Researcher: The target is the bacterial 6-phosphogluconate dehydrogenase YqeC.

Target sequence: MQLGMIGLGRMGANMVRRLIKQGHRSVVFDSSSKAVEELVREKAEGSTSLEDLVAKLEKPRAVWLMVPAAEQKDRSVAAHAG

Starting nanobody: QVQLVESGGGLVQAGGSLRLSCAASGRTSGISVMGWFRQAPGKEREFVAAIIPSIDGTYYADSVKGRFTISRDNAKNTVYLQMNSLKPEDTAVYYCAALRGGYGMILAPSSYNYWGQGTQVTVSS

Modeller: Every structure and outcome here comes from computational prediction, not from an assay.

Researcher: Judge the G101Y, I106L variant, numbered sequentially along the chain: does binding drop?

Modeller: No, predicted binding holds steady, so the starting design remains the parent sequence. Binder position 101 has no stable contact either way. Leu106 keeps isoleucine's packing and backbone hydrogen bond with target Val63 and, along with binder Val33, now packs against target Leu65. But the pose shifts and binder Gly102 loses its backbone bond to target Val67, perhaps cancelling those gains.

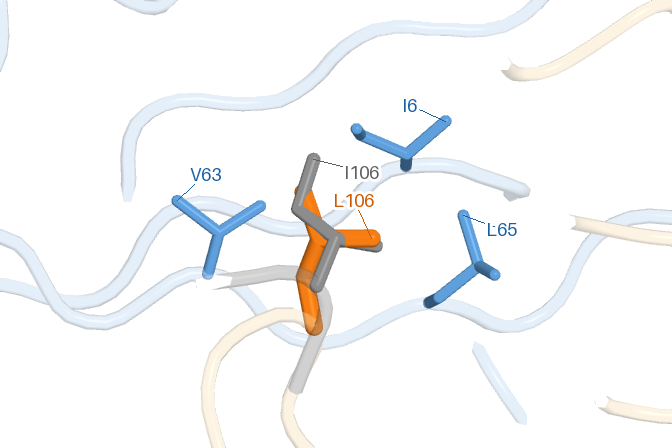
I106L, with the old side chain gray, the new one orange, and target Ile6, Val63 and Leu65 blue. Dashes in these pictures mark polar contacts in a single prediction; some don't hold up in repeat predictions, and the text doesn't count them.

Researcher: Does the Y103M, G104M variant bind less well than the parent sequence?

Modeller: Yes, less well in the prediction. Binder Tyr103 lies against target Trp64 and Met66, and binder Gly104 pairs its backbone with target Leu65. The variant cannot be placed reliably, and neither substitution can be singled out.

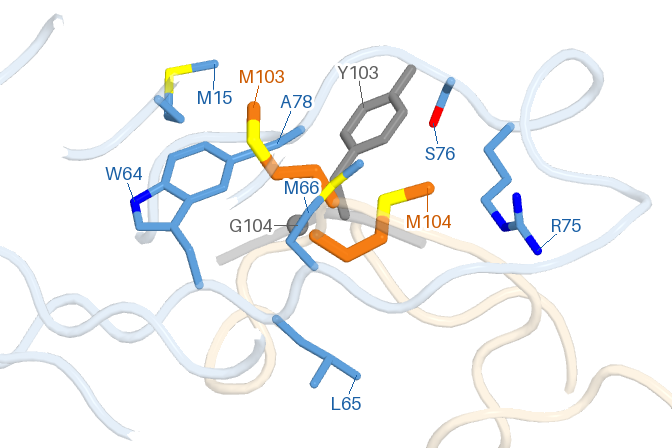
Y103M and G104M with target Trp64, Leu65 and Met66.

Researcher: Can you tell me whether R27Y with I52L damages the interface?

Modeller: No, predicted binding likely holds. Unlike arginine, Tyr27 packs and hydrogen-bonds with target Asp74, while either residue at binder position 52 only grazes target Ile6, Leu50 and Leu65. The added contact brings no evident benefit, and the parent sequence stays.

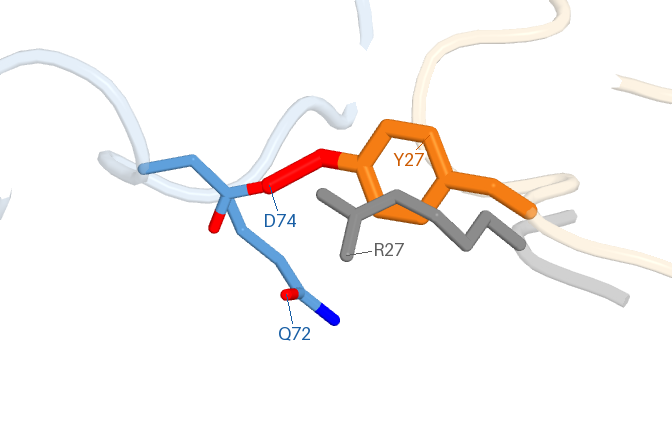
R27Y with target Gln72 and Asp74.

Researcher: True or false: R27S, G104W and M105Y together strengthen binding.

Modeller: False; modelled binding weakens, and the pose is uncertain. Binder Arg27 has no lasting contact to lose, but Met105 nestles among target Leu3, Ala62, Val63 and Trp64. Large rings there and at neighbouring Gly104 may crowd the target strand.

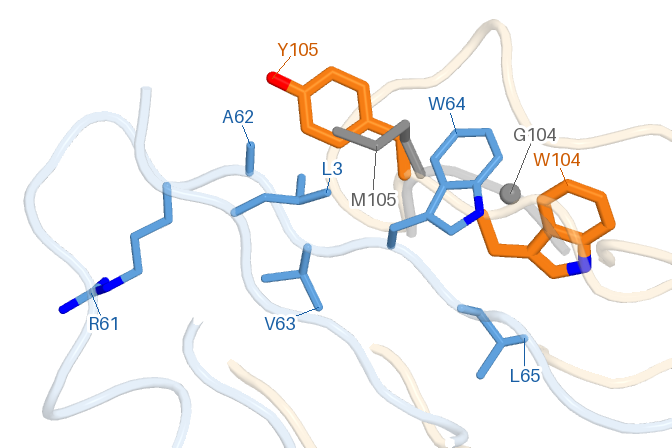
M105Y and G104W overlaid on the parent pose, with target Leu3, Trp64 and Leu65.

Researcher: So if I introduce G102P, does binding go down?

Modeller: No, it is predicted to hold steady, though the substitution is not kept. Binder Gly102 bonds to the backbone of target Val67; the proline variant's placement is too uncertain to say whether that survives.

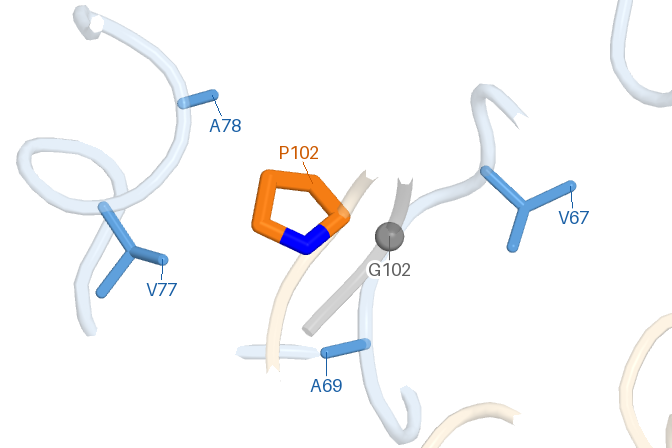
G102P with target Val67 and Ala69.

Researcher: Judge G57L with G101V: does binding drop?

Modeller: Yes, computed binding drops, with no dependable pose. Binder Gly57 only brushes target Leu50 and binder Gly101 has no regular partner, so contacts don't explain the loss. The loops may accommodate these branched side chains poorly.

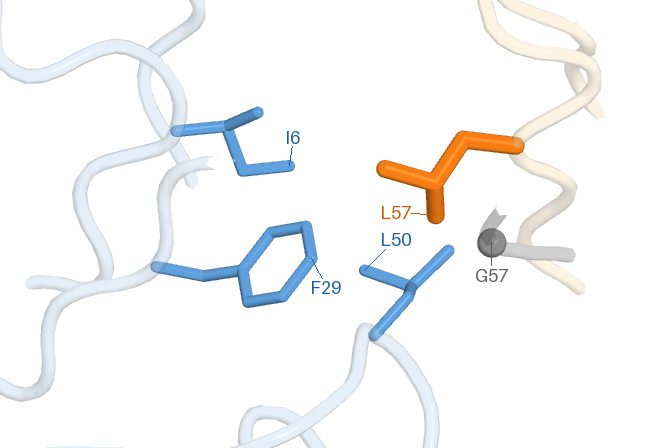
G57L with target Ile6, Phe29 and Leu50.

Researcher: Does the V33Y, I55H, G57R variant bind less well?

Modeller: Yes, it is expected to, and its placement is unclear. Binder Ile55 sits on a hydrophobic patch of target Ile6, Phe29 and Leu50, which may suit polar histidine poorly. Binder Val33 and Gly57 hardly reach the target, but their bulkier replacements could also contribute.

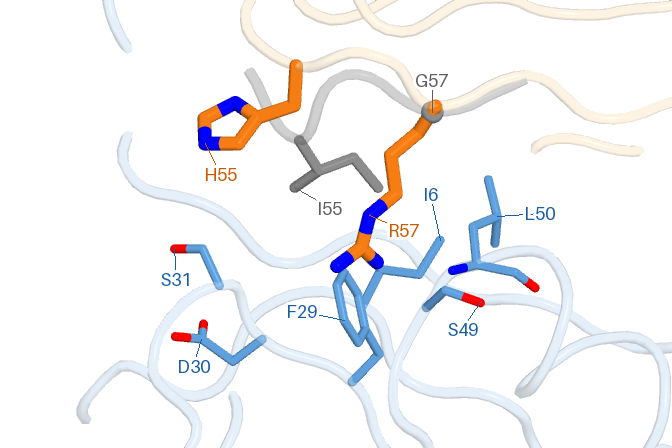
I55H and G57R overlaid on the parent pose, with target Ile6, Phe29 and Leu50.

Researcher: Can you tell me whether G102R with G104D damages the interface?

Modeller: Yes, predicted binding likely suffers. These binder glycines bond to the backbone of target Val67 and Leu65, respectively. With charged side chains at both, no reliable pose emerges.

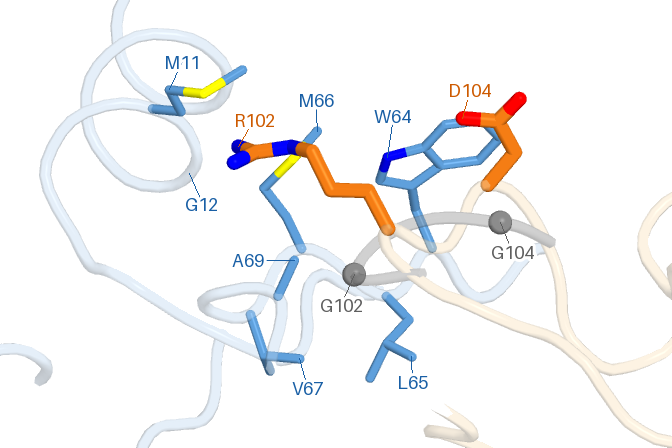
G102R and G104D overlaid on the parent pose, with target Leu65 and Val67.

Researcher: True or false: G104D alone strengthens binding.

Modeller: False; predicted binding weakens, again without a clear pose. This isolates binder Gly104. Its close pairing with target Leu65 probably leaves little room for a side chain, and burying a charge would add to the cost.

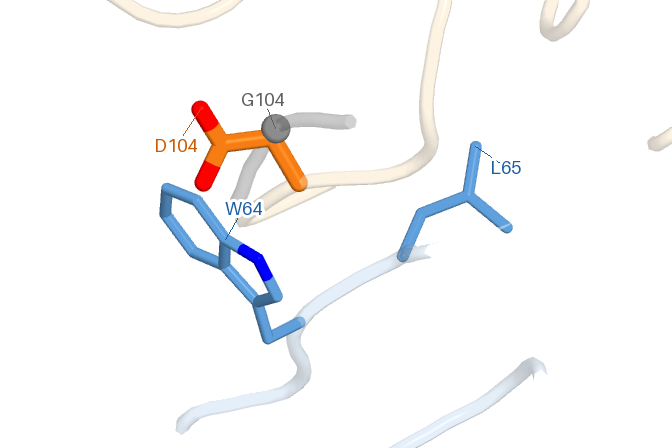
G104D overlaid on the parent pose, with target Trp64 and Leu65.

Researcher: So if I introduce V33L, I55T and T58D, does binding go down?

Modeller: Yes, modelled binding drops and the pose is unresolved. Binder Val33 and Thr58 merely skim target Leu65 and Leu50, respectively. Smaller, polar Thr55 may cover the target's hydrophobic patch less well than isoleucine, though its effect isn't isolated.

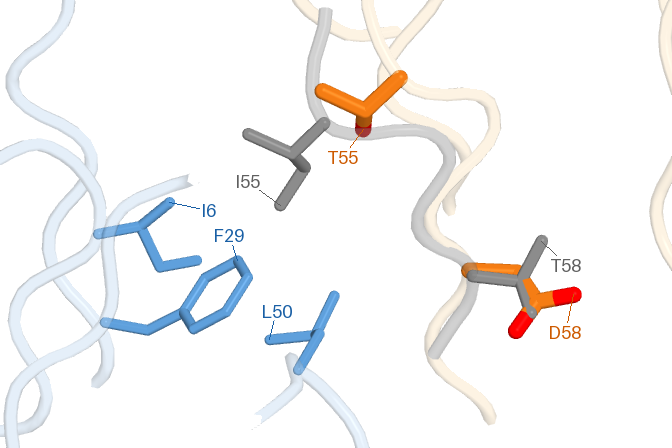
I55T and T58D overlaid on the parent pose, with target Ile6, Phe29 and Leu50.

Researcher: Judge the I52V, G102K, Y103Q variant: does binding drop?

Modeller: No, predicted binding climbs, and this becomes the parent sequence. Val52 packs against target Leu65, which isoleucine only grazes. Lys102 keeps the backbone bond to target Val67 and reaches target Gln72. Gln103 preserves the packing against target Trp64 and Met66 and adds a hydrogen bond to that tryptophan. Binder Ile106 also gains target Leu50 and Leu65. The fit seems closer, but no single substitution can take the credit.

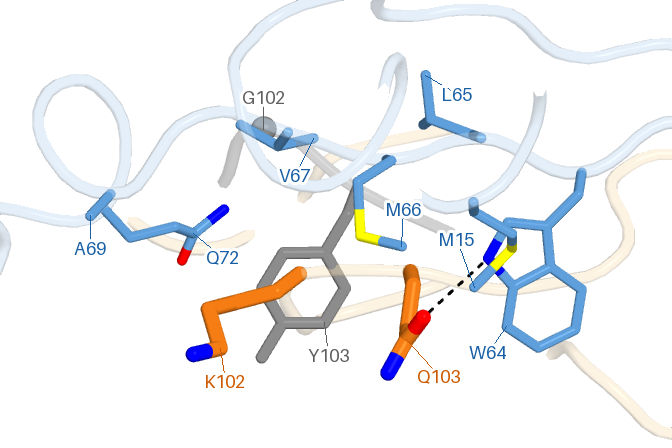
Y103Q and G102K with target Trp64, Met66, Val67 and Gln72.

Researcher: Does the G101D, G104D, L107M variant bind less well than this parent sequence?

Modeller: Yes, far less well by prediction, with no trustworthy pose. Binder Gly101 lightly touches target Val67, and binder Leu107 rests on target Val63. G104D, already unfavorable alone, is a plausible cause, though the others may add to it.

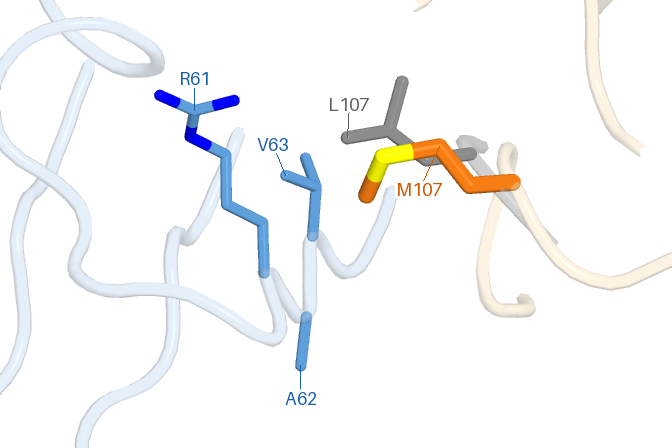
L107M with target Arg61, Ala62 and Val63.

Researcher: Can you tell me whether R100Y with S111G damages the interface?

Modeller: No, it likely benefits modelled binding, and both substitutions are carried forward. Binder Arg100 forms a salt bridge with target Glu71 in the starting design, but neither position has a persistent contact just before or after this step. The contacts leave the gain unexplained.

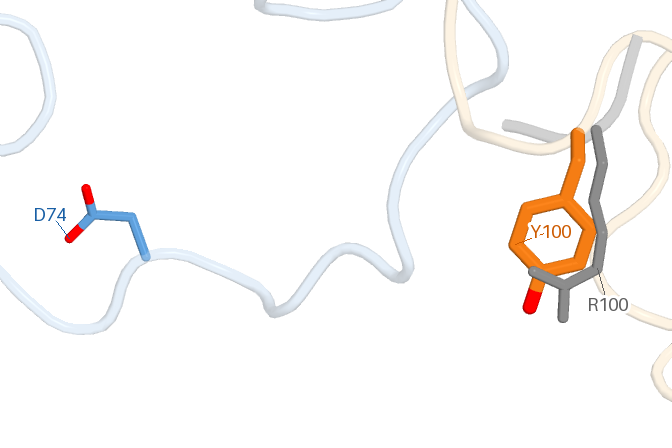
R100Y with target Asp74.

Researcher: True or false: I106K strengthens binding.

Modeller: False; predicted binding gets much weaker, and the pose becomes doubtful. Binder Ile106 lies among target Leu50, Val63 and Leu65 and pairs its backbone with that valine. Lysine would probably bury an unpartnered charge in this hydrophobic cluster.

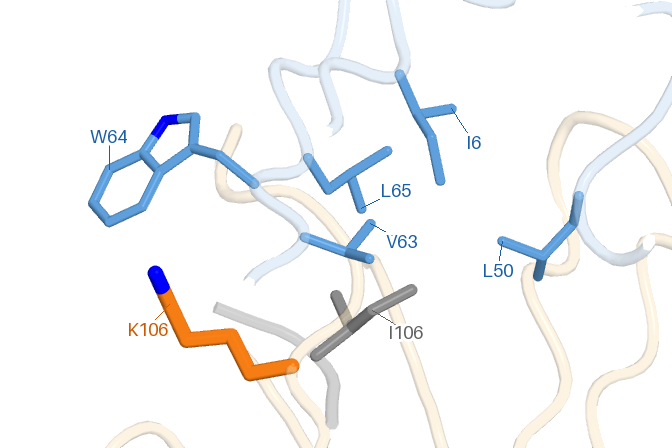
I106K overlaid on the parent pose, with target Leu50, Val63 and Leu65.

Researcher: So if I introduce Y59S, does binding go down?

Modeller: No, predicted binding rises greatly, and Ser59 joins the parent sequence. Binder Tyr59 leans on target Leu50, Glu51 and Val54, whereas serine keeps only Leu50. Meanwhile, target Arg61 regains a salt bridge with binder Asp62 and packing with binder Leu107, both present in the starting design. In this background, a smaller side chain may let its neighbours settle better.

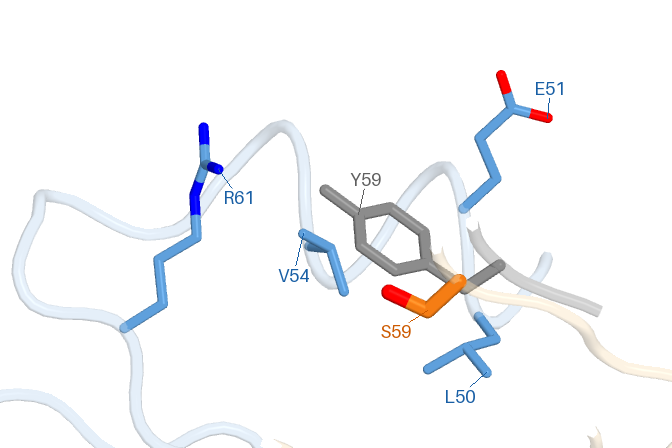
Y59S with target Leu50, Glu51, Val54 and Arg61.

Researcher: Judge G104W alone: does binding drop?

Modeller: Yes, computed binding drops sharply, with no convincing placement. Tryptophan is uncharged, so bulk or lost flexibility is probably enough to disturb binder Gly104's backbone pairing with target Leu65.

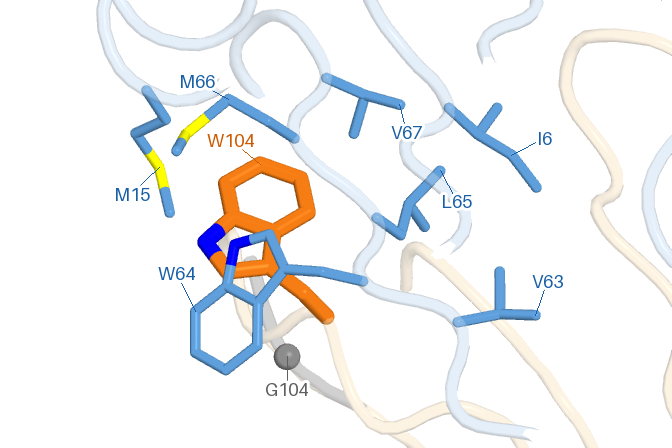
G104W overlaid on the parent pose, with target Trp64, Leu65 and Met66.

Researcher: Does the G30F, K102Y, M105D variant bind less well?

Modeller: Yes, it is predicted to, and the pose shifts. Unlike glycine, Phe30 reaches target Asp74 and Arg75. Tyr102 keeps lysine's backbone bond and adds packing against target Val67 and Gln72. Asp105 stays against target Ala62 and Trp64 and hydrogen-bonds to target Val63's backbone, but loses target Leu3. A charge in methionine's hydrophobic site may outweigh the new contacts, though it isn't tried alone.

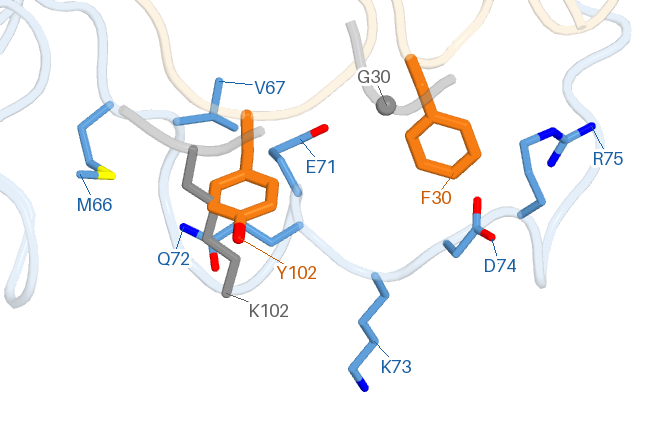
K102Y and G30F with target Val67, Gln72, Asp74 and Arg75.

Researcher: Can you tell me whether V52T with I55L damages the interface?

Modeller: Yes, modelled binding likely suffers. Polar Thr52 only brushes target Leu65, where valine packs, and Leu55 keeps target Ile6 but loses target Phe29. Either loss could matter, suggesting that this patch is sensitive to small changes in polarity or shape.

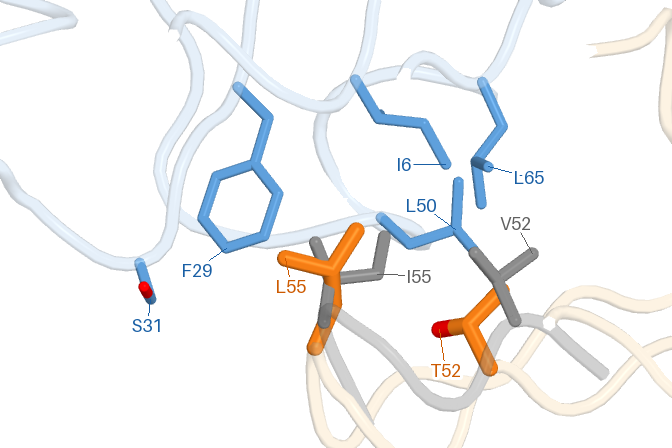
I55L and V52T with target Ile6, Phe29 and Leu65.

Researcher: True or false: T58H, K102R and G104D together strengthen binding.

Modeller: False; predicted binding is far weaker, and the pose is unsettled. Binder Thr58 scarcely meets target Leu50 and Glu51, while binder Lys102 and Gly104 bond to the backbone of target Val67 and Leu65. G104D is again the likeliest cause, given its effect alone.

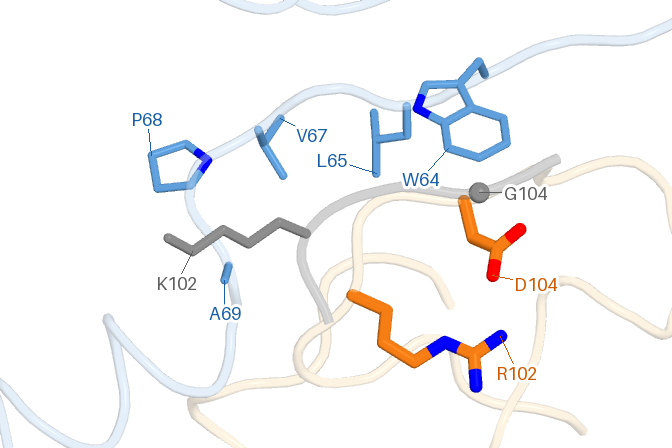
K102R and G104D with target Trp64, Leu65 and Val67.

Researcher: Which design comes out best, and what does this target want from a binder?

Modeller: The best carries I52V, Y59S, R100Y, G102K, Y103Q and S111G. It is predicted to bind far better than the start, with a confidently modelled interface.

Final sequence: QVQLVESGGGLVQAGGSLRLSCAASGRTSGISVMGWFRQAPGKEREFVAAIVPSIDGTSYADSVKGRFTISRDNAKNTVYLQMNSLKPEDTAVYYCAALYGKQGMILAPSGYNYWGQGTQVTVSS

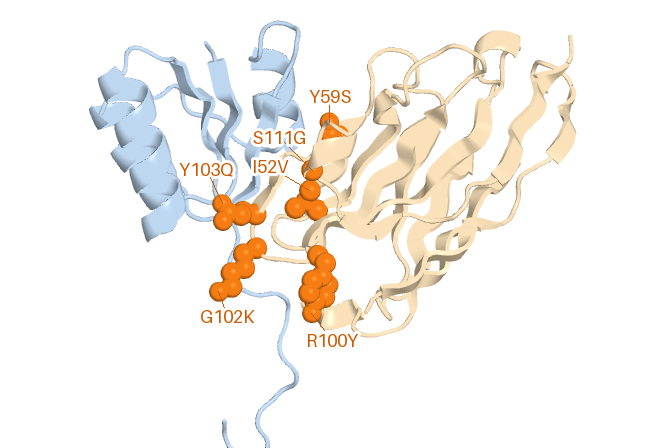
The final complex, with the target pale blue, the binder pale orange, and side chains that differ from the start as orange spheres.

Modeller: The predictions favor a CDR3 that runs alongside the target strand, with binder positions 102, 104 and 106 bonding to the backbone of target Val67, Leu65 and Val63. Position 102 tolerates some variety, but every variant replacing Gly104 fares worse. Binder Gln103 offers packing and a hydrogen bond to target Trp64, while binder Met105, Ile106 and Leu107 supply hydrophobic contacts along and beside that strand.

In CDR2, they favor nonpolar Val52 against target Leu65, binder Ile55 against target Ile6 and Phe29, and a small serine at binder position 59. Acidic binder Asp62 pairs with target Lys59 and Arg61. They disfavor charge at binder position 106 and, less certainly, charge at 105 or polar residues at 52 and 55. Extra contacts near target Asp74 show no clear benefit.